The surface this binder covers is made of helices and an adjoining loop, with exposed hydrophobic side chains set among asparagines and charged residues. It belongs to the IMS import disulfide relay-system CHCH-CHCH-like Cx9C domain-containing protein from Chaetoceros.

Target sequence, possibly a single domain of that protein: MPAVLNSNELYSLGSGVNVCCNDAIKAYNEGKRDKLHPKDNKTNIDKLESCVAAVSSGAESHCTEQYGALKSCLTDNKNSWVNCMDIRRNLDLCLVKNKLGELSS

Starting binder, an 86-residue minibinder: SEEMLYLQDLAEQVIKDLKKKGISNEDLEQLYFILMLMVQRHMNGDSEESKREAREMLEAFLKENPEIAKELEKNPAFKELMKKLN

Every structure here, and every verdict on whether binding rises, falls or holds, is computed rather than measured. Each mutant is made from the best design so far, called the reference, and compared with it. Swaps are always in the binder.

Does D46E cost us anything in binding to the target?

Prediction: No, it gains binding. In a binder loop, Asp46 only grazes target Asn29, while the longer Glu46 also brushes Arg33 and may benefit from its positive charge. Elsewhere, binder Glu29 gains hydrogen bonds to the backbone of target Trp81 and Val82, so the gain may not be local. This mutant becomes the reference.

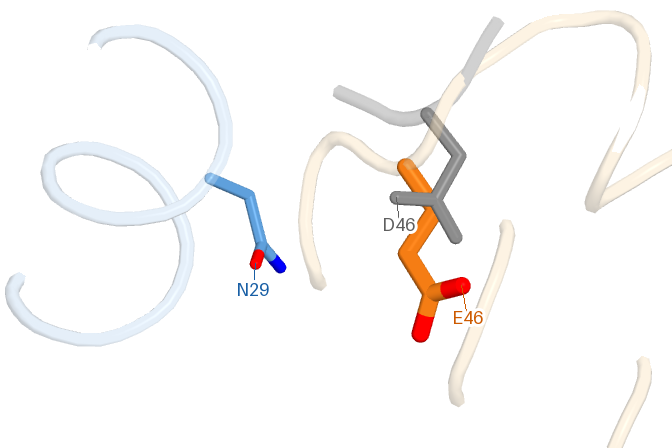
D46E near target Asn29, with the old side chain gray, the new one orange and target residues blue. Dashes in these pictures mark polar contacts in a single prediction; the description keeps to bonds found in a majority of the models.

Assume Q40E is introduced. Is binding predicted to drop?

Prediction: No, it stays about level. On the binder's second helix, glutamine and glutamate are similar in shape and both rest against target Asn18. The added charge finds no salt bridge, and the reference stands.

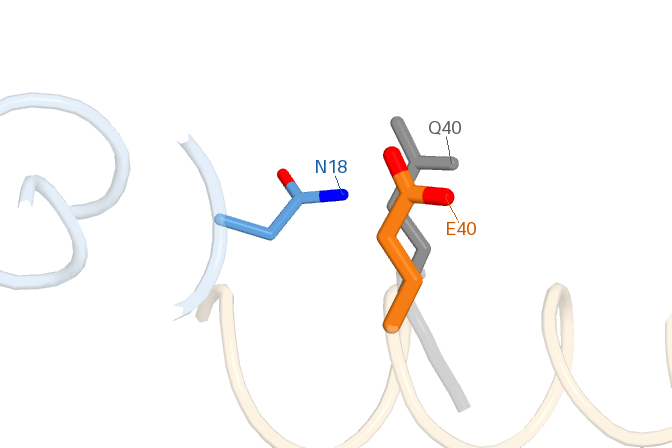
Q40E beside target Asn18.

Suppose E12Q and K16M go in together. What happens to binding?

Prediction: It probably weakens. Both first-helix positions still touch target Met85, but the neutral replacements give up the salt bridges from Glu12 to target Arg88 and from Lys16 to target Asp86. Either loss could be responsible, and neither swap is kept.

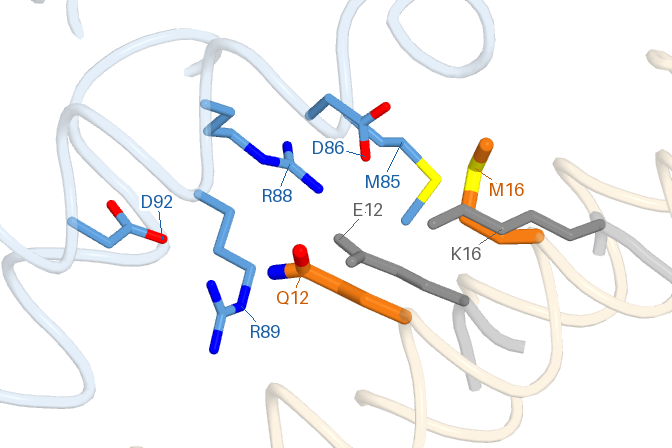
E12Q and K16M with target Met85, Asp86 and Arg88.

N44D: keep or toss, binding-wise?

Prediction: Toss; binding worsens. Like Asn44, the new aspartate in this binder loop lies against target Ile25 and bonds through its backbone to target Asn29. It even adds a hydrogen bond to target Asn22, so the contacts do not explain the decline.

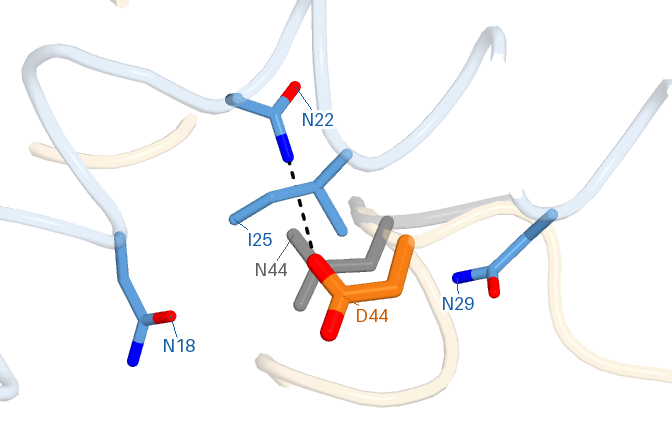
N44D among target Asn18, Asn22, Ile25 and Asn29.

Does M36A cost us any binding?

Prediction: No cost; binding roughly holds. Neither methionine nor alanine at this second-helix position touches the target steadily, which may be why shortening it matters little. The reference keeps Met36.

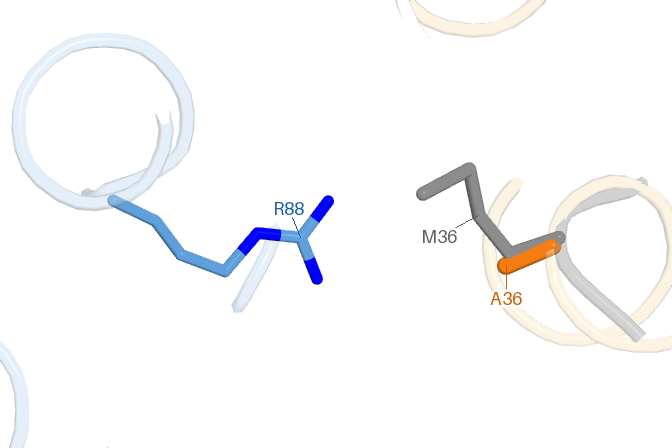
M36A near target Arg88.

Assume E29F is introduced. Is binding expected to drop?

Prediction: Yes, sharply, and the binder can no longer be placed with confidence. From the second helix, Glu29 hydrogen-bonds to target Ser80 and the backbone of Trp81 and Val82. A bulky phenyl ring cannot make those bonds and probably fits this target loop poorly. The swap is dropped.

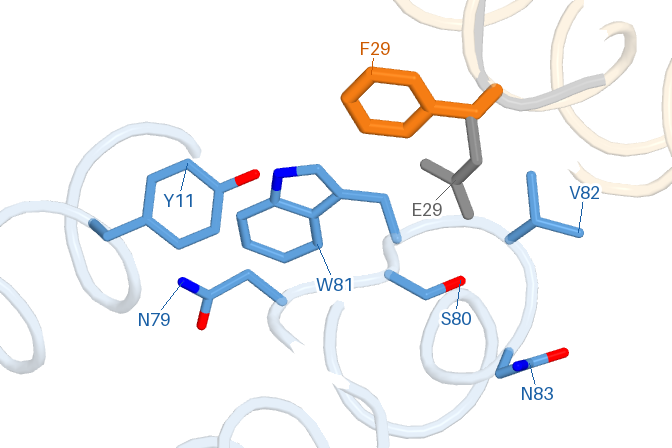
E29F laid onto the reference pose, by target Ser80, Trp81 and Val82.

Suppose the binder receives E12M and I15R. How does binding respond?

Prediction: It probably weakens a great deal, with no reliable model of the complex. In the reference, Glu12 pairs with target Arg88, and Ile15 sits against target Val82 and Met85. A charged arginine seems ill suited to that greasy patch, though the swaps cannot be judged separately. Both are discarded.

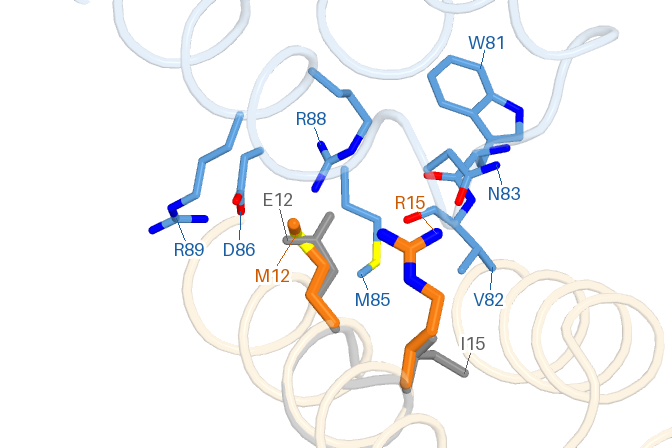
E12M and I15R laid onto the reference pose, near target Val82, Met85 and Arg88.

Q8M with E29D: keep or toss?

Prediction: Keep; binding improves. On the first helix, Gln8 only skims the target, whereas Met8 settles against its Ser15, Val19 and Arg88. The shorter Asp29 retains the hydrogen bond to target Ser80 but loses the packing and the backbone bonds to Trp81 and Val82. Binder Asn44 also gains hydrogen bonds to target Asn18 and Asn22. Methionine's hydrophobic packing is a plausible source of the gain, but is not tested alone. Both swaps enter the reference.

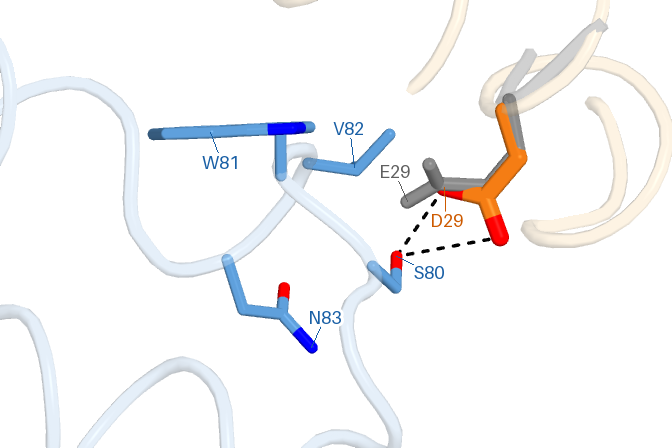
E29D against target Ser80, Trp81, Val82 and Asn83.

Do M8F and Y32D together cost us binding?

Prediction: No cost; binding is about unchanged. Phe8 keeps contact with target Ser15 and Val19 but not Arg88. On the second helix, Asp32 trades tyrosine's packing against target Trp81 and Met85 for a salt bridge to Arg88. Gains and losses may cancel, and the reference stays.

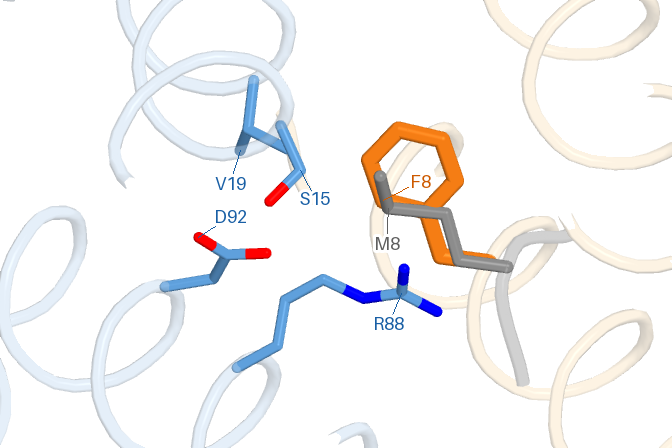
M8F with target Ser15, Val19, Arg88 and Asp92.

Assume D9N and N44I are introduced. Is binding predicted to drop?

Prediction: Yes, steeply. On the first helix, Asp9 forms a salt bridge with target Arg89, which neutral Asn9 scarcely reaches. Ile44 still lies against target Ile25, but its hydrocarbon side chain cannot replace asparagine's hydrogen bonds to target Asn18 and Asn22. Both losses may contribute, and the pair is rejected.

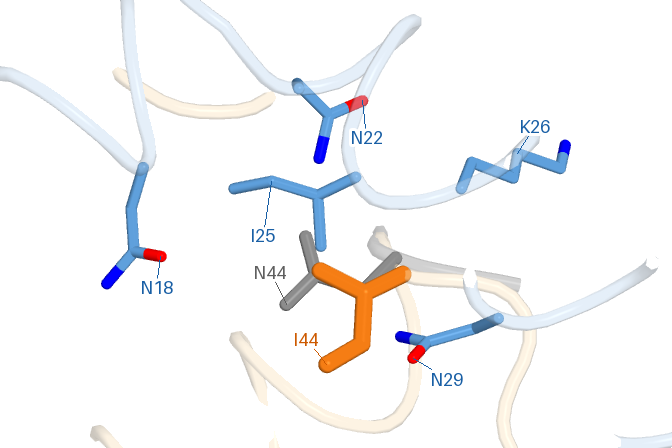
N44I among target Asn18, Asn22, Ile25 and Asn29.

Suppose K16N and Y32V are made. What becomes of binding?

Prediction: It probably falls far, and the binding pose turns uncertain. Asparagine lacks the charge and reach that pair Lys16 with target Asp86. Valine likely covers less of target Trp81 and Met85 than Tyr32 does, although the mutant carrying Asp32 holds level without that packing. Neither swap carries forward.

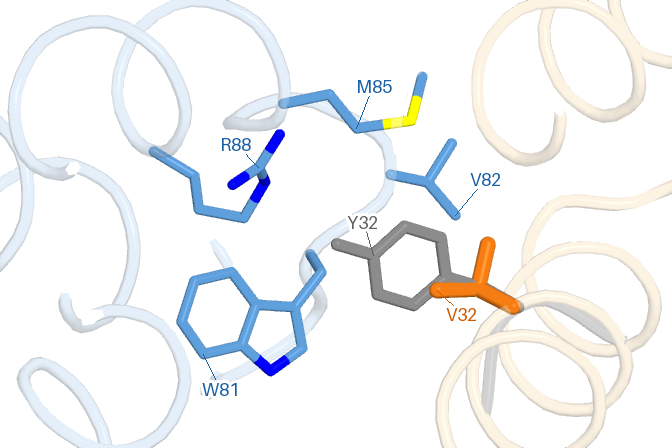
Y32V laid onto the reference pose, by target Trp81, Met85 and Arg88.

Y32M with G45E: keep or toss?

Prediction: Toss; binding worsens. Met32 retains target Met85 but loses Trp81. In the binder loop, where Gly45 hardly meets the target, Glu45 gains a salt bridge to target Lys26 and a backbone hydrogen bond to Arg33. Lost aromatic packing, or the loss of glycine's flexibility, may outweigh these additions.

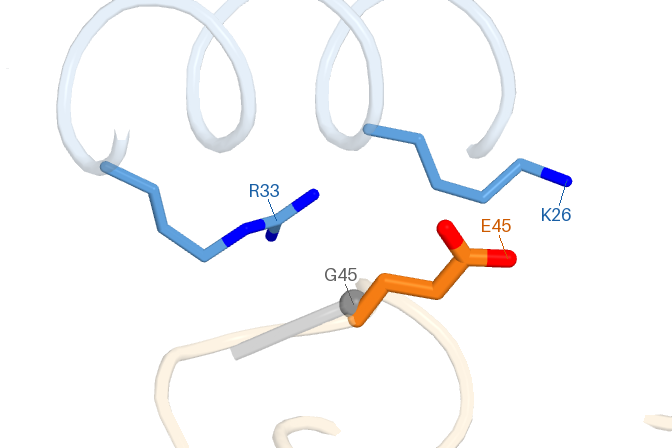
G45E with target Lys26 and Arg33.

Do E12A and Q40E together cost us any binding?

Prediction: No, they gain binding. Ala12 still touches target Met85 but gives up the salt bridge to Arg88, which now hydrogen-bonds to binder Tyr32. Glu40 adds a hydrogen bond to its packing against target Asn18. The small alanine may leave Arg88 room to settle differently. Q40E alone makes little difference in an earlier reference, which hints at a role for Ala12 without proving it. This mutant becomes the reference.

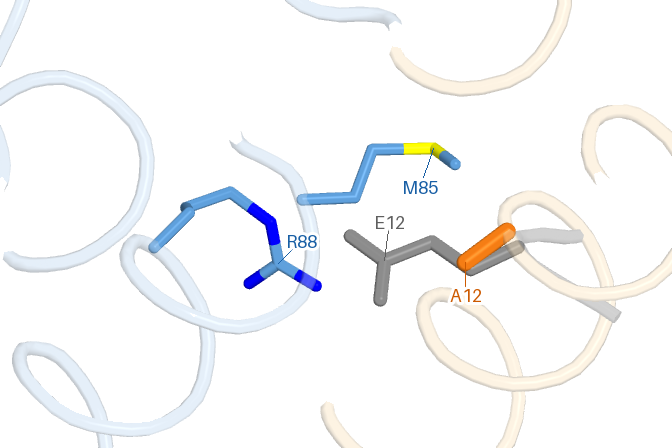
E12A beside target Met85 and Arg88.

Assume L28W and E46N are introduced. Is binding expected to drop?

Prediction: Yes, heavily, and no trustworthy pose emerges. Leu28, on the second helix, nestles against target Val82, where tryptophan may be too large. Asn46 also removes the negative charge near target Arg33. The blame cannot be divided, and both are left out.

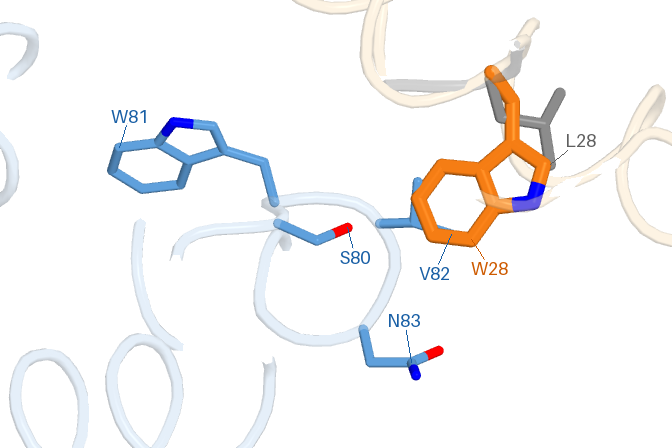
L28W laid onto the reference pose, near target Trp81, Val82 and Asn83.

Suppose L28K and N44Y go in. What happens to binding?

Prediction: It probably weakens greatly, leaving the binder's placement in doubt. Lysine brings a charge to the hydrophobic contact with target Val82. Tyrosine is likely too bulky to reproduce the hydrogen bonds from Asn44 to target Asn18 and Asn22. The reference is unchanged.

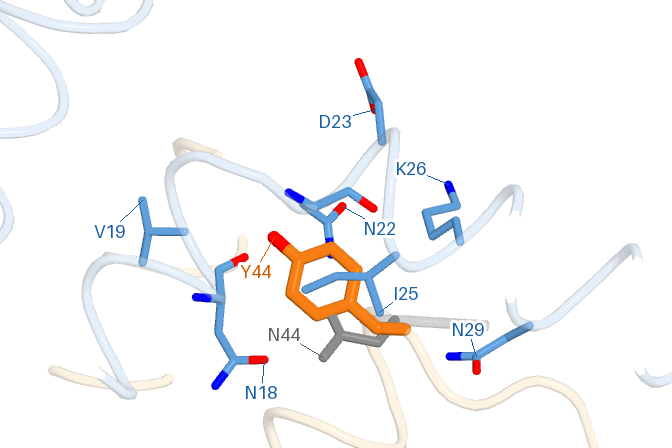
N44Y laid onto the reference pose, among target Asn18, Asn22, Ile25 and Asn29.

L5N with M8K: keep or toss?

Prediction: Toss; binding worsens severely, and the complex cannot be modelled with confidence. On the first helix, Leu5 and Met8 both cover target Val19, and Met8 also lies along target Arg88. Polar replacements probably spoil that cover, and Lys8 may be repelled by the arginine.

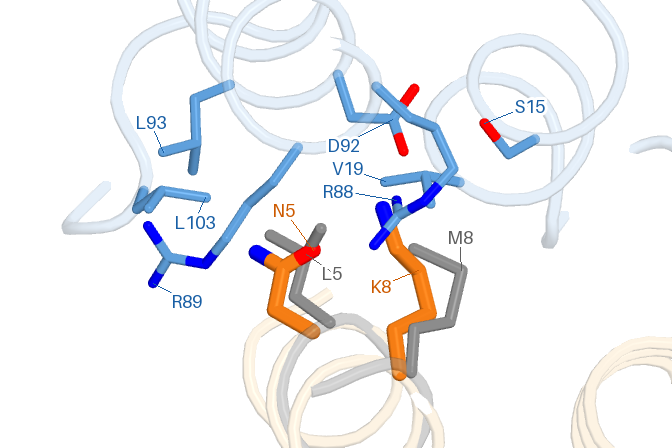
L5N and M8K laid onto the reference pose, near target Val19, Arg88 and Arg89.

The best design overall carries Q8M, E12A, E29D, Q40E and D46E. It is predicted to bind far better than the starting binder, and its interface is modelled with confidence.

Final binder: SEEMLYLMDLAAQVIKDLKKKGISNEDLDQLYFILMLMVERHMNGESEESKREAREMLEAFLKENPEIAKELEKNPAFKELMKKLN

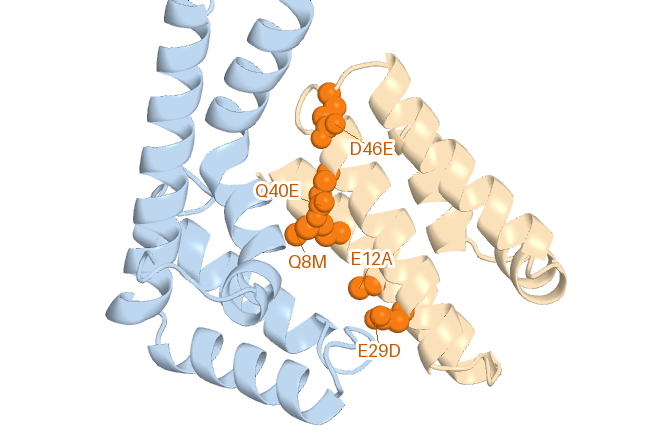
The final complex, with the target pale blue, the binder pale orange and side chains that differ from the start as orange spheres.

For this target, the predictions favor hydrophobic cover in two places. Binder Met4, Leu5 and Met8 meet target Val19, while binder Ile15, Leu28 and Tyr32 gather on target Trp81, Val82 and Met85. Mutants with polar or charged residues at 5, 8, 15 or 28, or tryptophan at 28, fare badly, though each carries another swap too.

Around these patches, the predictions favor specific polar partners: binder Asp9 for target Arg89, Lys16 for target Asp86, and an acidic residue at 29 for the target loop at Ser80 and Trp81, where phenylalanine is best avoided. Binder position 44 prefers asparagine, facing target Asn18 and Asn22, to every replacement tried, and position 46 prefers glutamate to aspartate. A salt bridge is no guarantee of better predicted binding: the best design does without one at position 12, using a small alanine in combination with Glu40.